Student: The target is a DUF6966 domain-containing protein from the Telluria group, with this sequence: MQENVQTVLLEMASLLRAYYDTDWGKAYEKLANYIVVSPDETARRILASYGGMGSINDVVLTSAGRPLIEENNRFDLLRSQLKRLCLNSLNGPSIS

The binder is a nanobody, numbered sequentially along its chain, which starts as: QVQLQESGGGLVQAGGSLRLSCAASGNISSLSNMGWYRQAPGKEREFVAGIVWFGATNYADSVKGRFTISRDNAKNTVYLQMNSLKPEDTAVYYCAVTVFRLSGGGRFEDYWGQGTQVTVSS

Modelled complex:
Amino acid sequence: MQENVQTVLLEMASLLRAYYDTDWGKAYEKLANYIVVSPDETARRILASYGGMGSINDVVLTSAGRPLIEENNRFDLLRSQLKRLCLNSLNGPSIS
Amino acid sequence: QVQLQESGGGLVQAGGSLRLSCAASGNISSLSNMGWYRQAPGKEREFVAGIVWFGATNYADSVKGRFTISRDNAKNTVYLQMNSLKPEDTAVYYCAVTVFRLSGGGRFEDYWGQGTQVTVSS
């Protein structure tokens, strides 16, 4: 589970560095390192990046001032998958 | 509950500078995202600048290169440094904080300040 989240974070970080903002990409790389060591705290921190204007939800990948179609479709999938995985981790798949 | 208080607004000549501050108090965490919005008379409130809990920033195109957002987590305070001000920057500026809560399967709570007036004369 941590490895799946780590893989998603690293791919998102690569897209962020390439087509959005280096500071965002570096932040997601750090989260990818921390998810292995402190999975619950890191999942909480990842989820916190989804709120408010200017959050990860408002990211649009661009090149030369133009939005990218395929990269944004991929990023949308990764962004949704990341949120789902982190919520499932913190809410627990089990019983109560 | 979270309460926000903006300060630093006022009257300034075009080309001048102002620094806005917003102190947050109450049940706030280091995982809060903070931002500035503005509303000119007869217009809708618009996003100006945001800073995420890990320090990454986002700016409206109209203010890039002139405005800088920063935060002091020890004081739970967000700042907006406004340089090269133009008459079109005249507006009420609002501080906003978004806090993530795990309760109920995770939800975001938005809090708003009362606003501070910025007037830029030509």

Where do they meet?

Tutor: At a largely helical site that includes target W24, the stretch from R44 to Y50, and the glycine-rich loop from G51 to S55. All structures and binding effects here are computed predictions, not experimental findings. Each step is compared with the incumbent, the best design so far, and all replacements are in the binder.

Student: True or false: F54L with F108L would boost affinity.

Tutor: False; predicted affinity falls sharply. In CDR2, F54 lies against target W24, A27, Y28 and S49; in CDR3, F108 covers target A48, Y50 and G51. The variant cannot be placed reliably, perhaps because leucines lack the broad faces of rings.

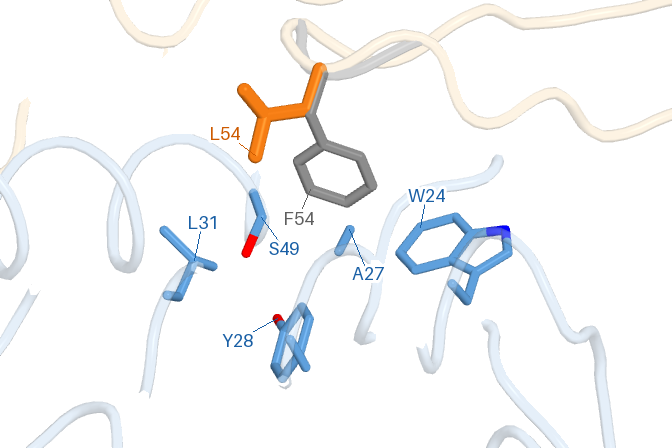
F54L is shown with the old side chain gray, the new one orange, and target W24, A27, Y28 and S49 blue. The close-ups each come from a single predicted structure, whose polar contacts are dashed; only those that persist from model to model count as bonds in the text.

Student: Would you expect F54W, L102I and F108V to destabilise the complex?

Tutor: Yes, it is predicted to be much destabilised. Besides both phenylalanines, this alters the CDR3 leucine that touches target L90. No dependable arrangement emerges to show which change matters.

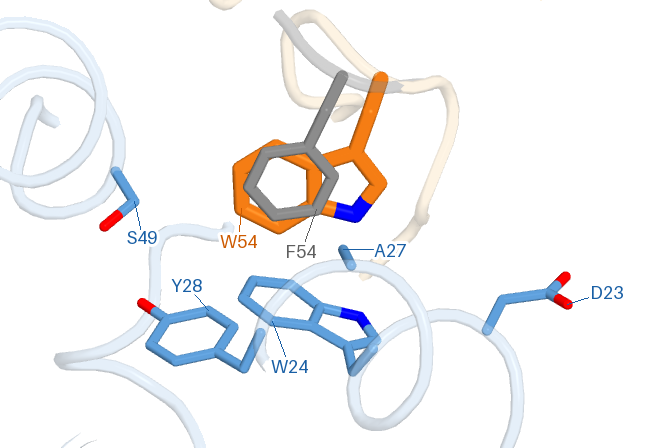
F54W is shown near target W24, A27 and Y28.

Student: Explain what W53Y, F54Y and F108H do to binding.

Tutor: They severely impair predicted binding. In CDR2, W53 touches target L31, R45 and A48 and hydrogen-bonds to the R45 backbone; tyrosine engages only R45. Binder Y54 leaves the target W24 patch for target L31. Binder H108 adds backbone hydrogen bonds, apparently too little compensation.

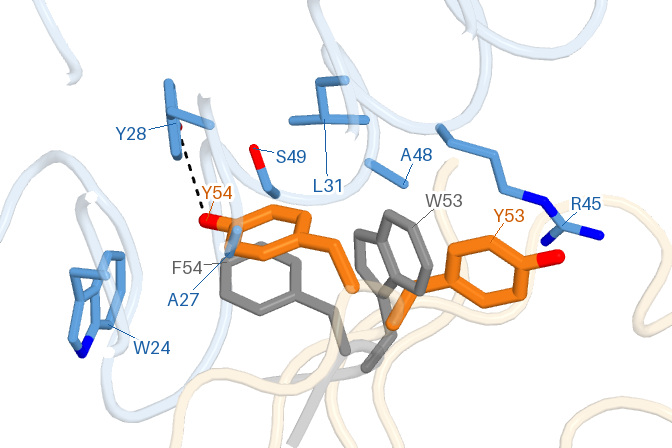
F54Y and W53Y appear beside target W24, L31 and R45.

Student: With F54W and T57V, does the binder become less sticky?

Tutor: Yes, far less sticky in the prediction, with no trustworthy placement. Binder T57 only grazes target W24, so I suspect the bulkier ring at 54.

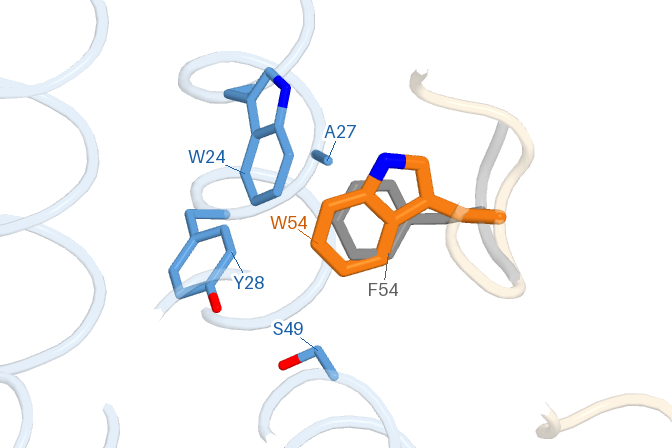
F54W is drawn with target W24, Y28 and S49.

Student: Is binding gained or reduced with G105I and F108D?

Tutor: Predicted binding is reduced. In CDR3, I105 merely brushes the target, as glycine does. D108 gives up the ring's packing and scarcely reaches target G51; a short, charged side chain probably suits this surface poorly.

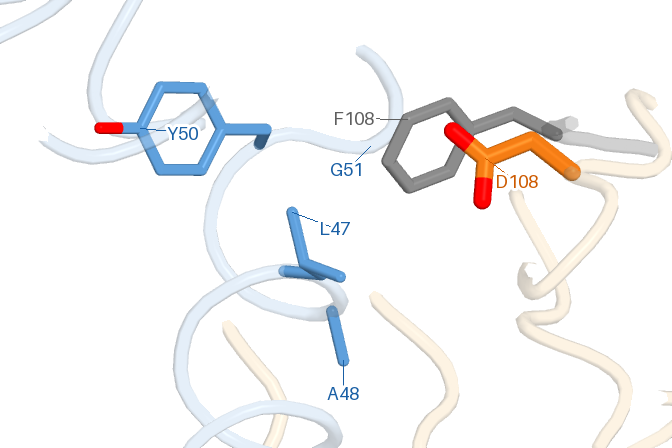
F108D is shown by target A48, Y50 and G51.

Student: True or false: F54V with F100D would raise affinity.

Tutor: False; expected affinity drops steeply. CDR3's F100 rests on target L47 and A48, which offer aspartate no compensating charge, and valine shortens position 54. Either could hurt, but the new contacts are uncertain.

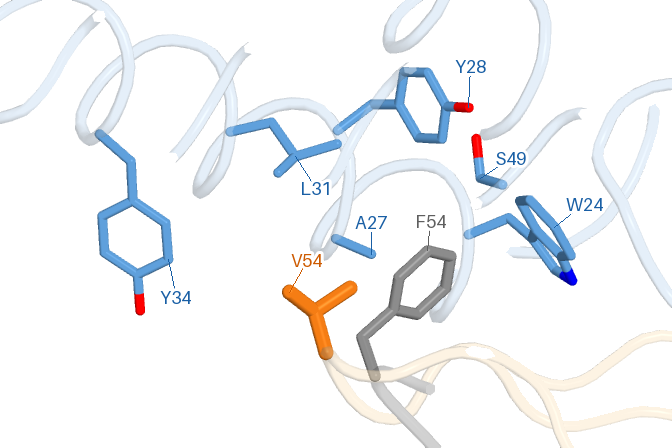
F54V appears near target W24, A27 and Y28.

Student: Would F54Y and T98A destabilise the complex?

Tutor: Yes, the predicted loss of stability is large, and no clear binding mode remains. CDR3's T98 fits against target G51 and G52. Alanine may leave a gap there, while tyrosine's hydroxyl may crowd binder position 54.

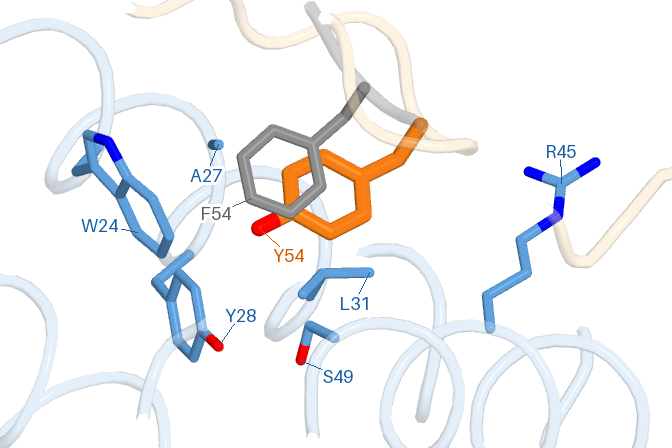
F54Y is drawn beside target W24, A27 and S49.

Student: What do L31V, L102F and G105N do to binding?

Tutor: They greatly impair modelled binding. Binder L31, in CDR1, lies along target R44, R45 and A48. Valine might fall short, but without a reliable structure the cause stays open.

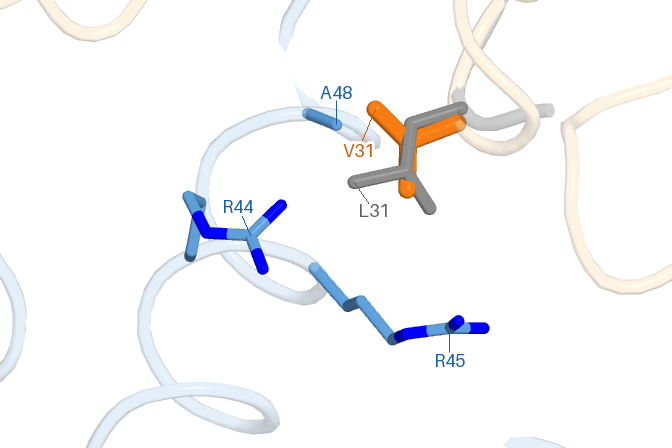
L31V is shown with target R44, R45 and A48.

Student: Do T98R, F100Q and F108L make the binder less sticky?

Tutor: Yes, it is predicted to be much less sticky. The original residues cover target L47, A48 and Y50 through G52. Long polar side chains may fit badly there, though their placement is unresolved.

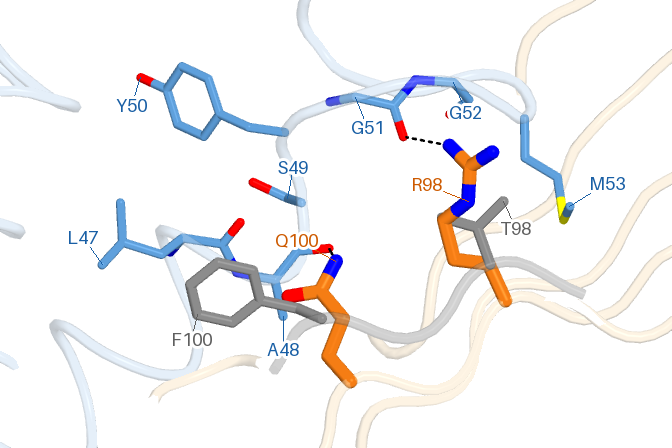
F100Q and T98R appear near target L47, A48, G51 and G52.

Student: Is binding gained or reduced with L31V, T98K and F108L?

Tutor: Greatly reduced, by prediction, with no settled geometry. Lysine would bring charge to the target's glycine loop, while the other replacements trim side chains that touch target A48.

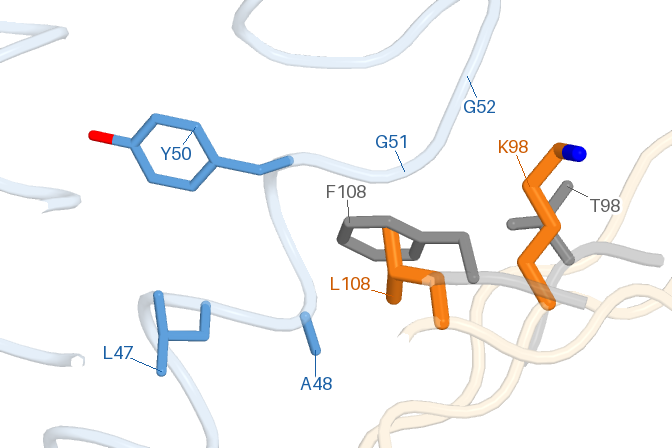
F108L and T98K are drawn with target Y50, G51 and G52.

Student: True or false: V52W, W53A and T98H would boost affinity.

Tutor: False; computed affinity goes down. In CDR2, W52 keeps valine's contact with target W24, adds S49, G54 and S55, and hydrogen-bonds to the G51 backbone. Binder H98 still meets the glycines. However, binder A53 loses all of tryptophan's steady contacts, which plausibly outweighs the gains.

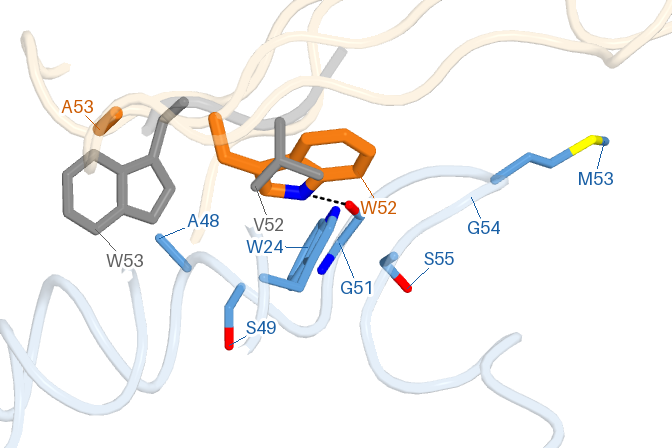
V52W and W53A appear beside target W24, A48, S49 and S55.

Student: Would you expect G106E and R107Y to destabilise the complex?

Tutor: No, it is predicted to be stabilised, and both enter the incumbent. Neither original CDR3 residue holds a steady target contact. E106 now packs against target K83 and L87, forming a salt bridge with the lysine. Binder Y107 remains unengaged, so glutamate is the likelier contributor, though it is not tested alone.

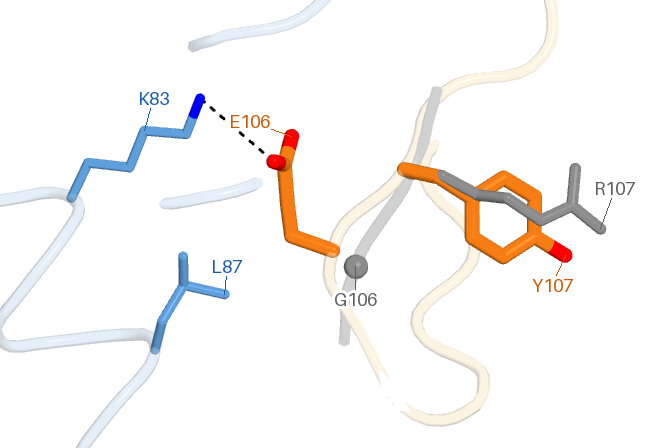
G106E and R107Y are shown with target K83 and L87.

Student: Explain what N58G, F100W and F108E do to binding.

Tutor: They are predicted to impair it badly, leaving no credible placement. Glycine removes the CDR2 side chain that hydrogen-bonds to target Y20, tryptophan adds bulk near target L47, and glutamate swaps a packing ring for charge. Any could contribute.

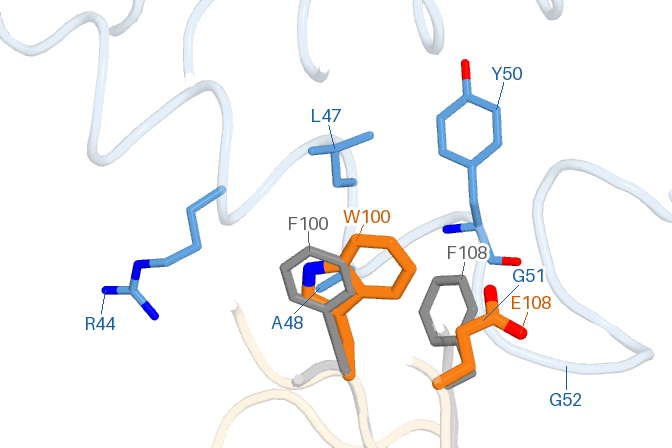
F100W and F108E appear near target L47, A48 and Y50.

Student: With N33E and F108Y, does the binder become less sticky?

Tutor: Yes, far less sticky as modelled. CDR1's N33 hydrogen-bonds to the backbone of target A48 and G51. Glutamate is longer and lacks the amide's donor hydrogens, a possible explanation, although the variant's geometry is uncertain.

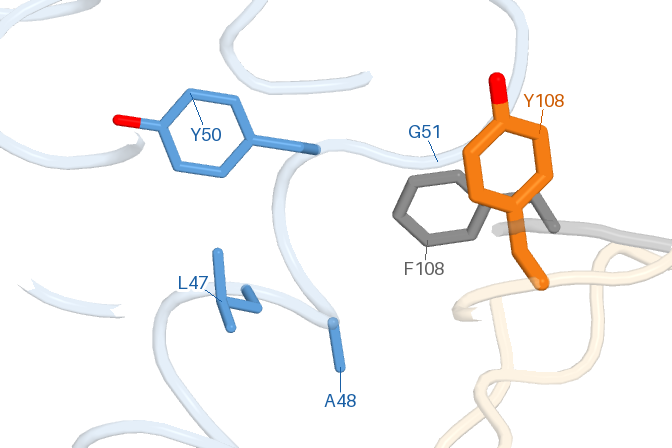
F108Y is drawn by target L47, Y50 and G51.

Student: Is binding gained or reduced with F54Y and N58G?

Tutor: Predicted binding is sharply reduced, and the binder finds no convincing position. Glycine cannot keep asparagine's side-chain contacts with target Y20 and G54, and a hydroxyl may be unwelcome near target W24 and A27. The two effects cannot be separated.

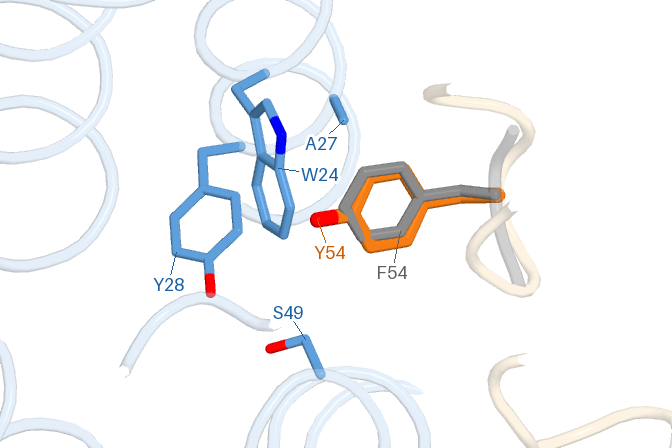
F54Y is shown beside target W24, A27, Y28 and S49.

Student: True or false: N58Y with F108Y would boost affinity.

Tutor: True; predicted affinity goes up, and both carry forward. Binder Y58 loses the hydrogen bond to target Y20 but stays against target G54. Binder Y108 keeps target Y50 and G51, trading A48 packing for a hydrogen bond to the L47 backbone, which may help. Since tyrosine is acceptable here, N33E looks the likelier culprit in its earlier pairing with F108Y.

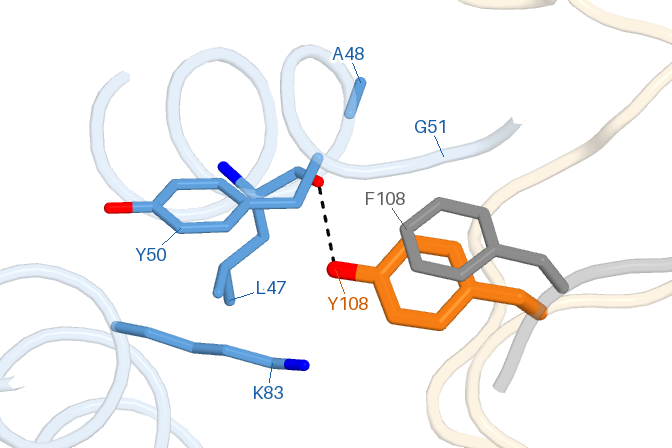
F108Y appears with target L47, A48, Y50 and G51.

Student: Would you expect N33D and F54Y to destabilise the complex?

Tutor: Yes, the modelled complex is greatly destabilised, and its arrangement is unclear. Aspartate matches asparagine's size but cannot donate hydrogen bonds to the target backbone. That may matter, although every other variant containing F54Y also fares badly.

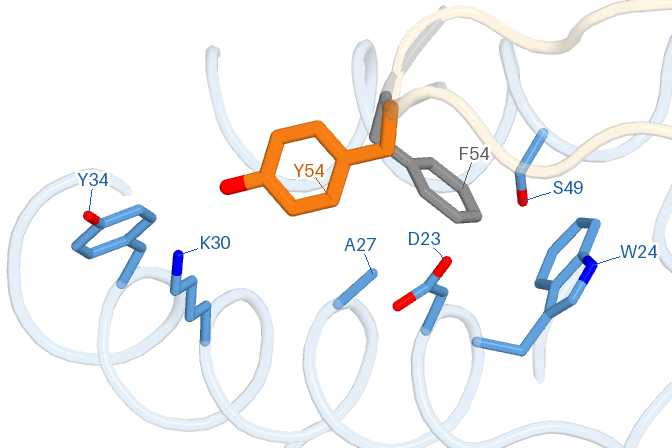
F54Y is drawn near target W24, A27 and S49.

Student: Explain what F54L, A56V and Y58K do to binding.

Tutor: They strongly impair computed binding. In CDR2, L54 exchanges target W24 for target L31, V56 adds target D23, and K58 only skims target Y20 and G54. The binder shifts, and its N33 and W53 lose their hydrogen bonds to the backbone of target A48 and R45, respectively. The replaced rings may help hold it in register.

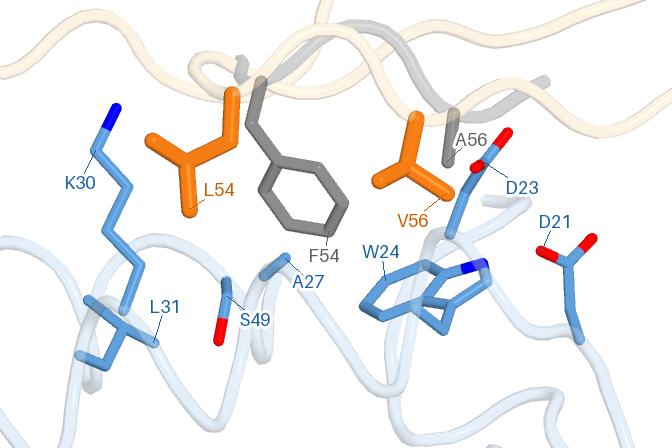
F54L and A56V are shown with target D23, W24, A27 and L31.

Student: With V52M, F100L and Y108F, does the binder become less sticky?

Tutor: No, it is predicted to become stickier, and all three join the incumbent. Binder M52 keeps target W24 and reaches S49 and S55, much as tryptophan does there, but now with binder W53 intact. Binder L100 still covers target L47 and A48, while F108 gives up the backbone hydrogen bond and regains target A48. Binder L102 moves from target L90 to R44. Methionine's reach is a plausible benefit, but no replacement is isolated.

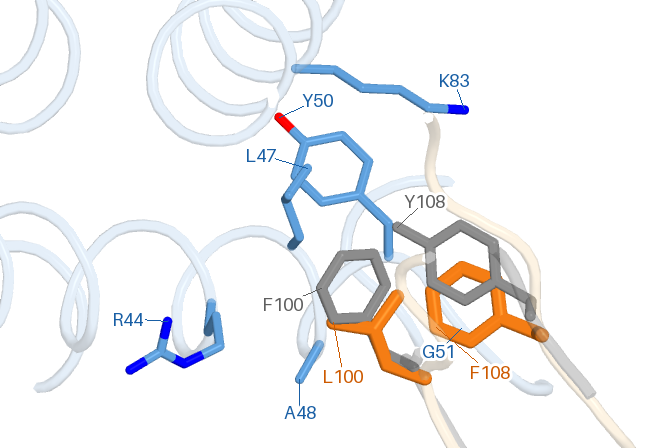
Y108F and F100L appear beside target L47, A48, Y50 and G51.

Student: Which design is best overall?

Tutor: This last incumbent, predicted to bind far better than the start. It carries V52M, N58Y, F100L, G106E and R107Y, with phenylalanine restored at 108: QVQLQESGGGLVQAGGSLRLSCAASGNISSLSNMGWYRQAPGKEREFVAGIMWFGATYYADSVKGRFTISRDNAKNTVYLQMNSLKPEDTAVYYCAVTVLRLSGGEYFEDYWGQGTQVTVSS

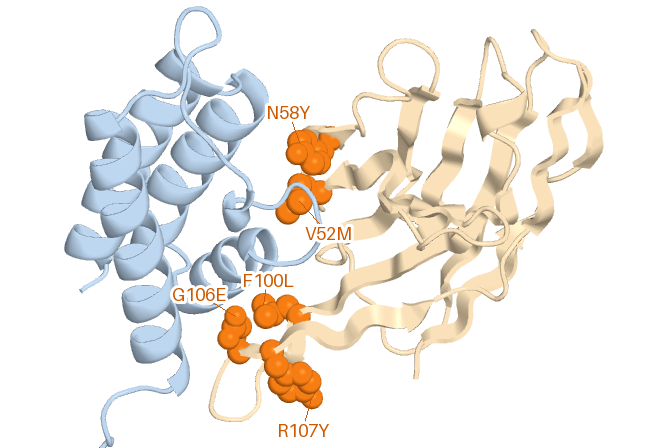
The whole final complex is shown with the target pale blue, the binder pale orange, and side chains that differ from the start as orange spheres.

Student: What does this target want from a binder?

Tutor: The predictions favor aromatic packing supported by hydrogen bonds to the target backbone. That means keeping binder W53 against target R45 and A48, binder F54 against target W24 and A27, and phenylalanine or tyrosine at binder 108 over target Y50 and G51. Binder N33 supplies an amide for the backbone of target A48 and G51.

Around that core, they favor leucine at binder 31 and 100, methionine at 52, tyrosine at 58, compact threonine at 98, and glutamate at 106 facing target K83. They disfavor replacing binder W53 or F54, or putting charge at 33, 98, 100 or 108. Because the replacements always come in groups, each single-position preference remains an inference.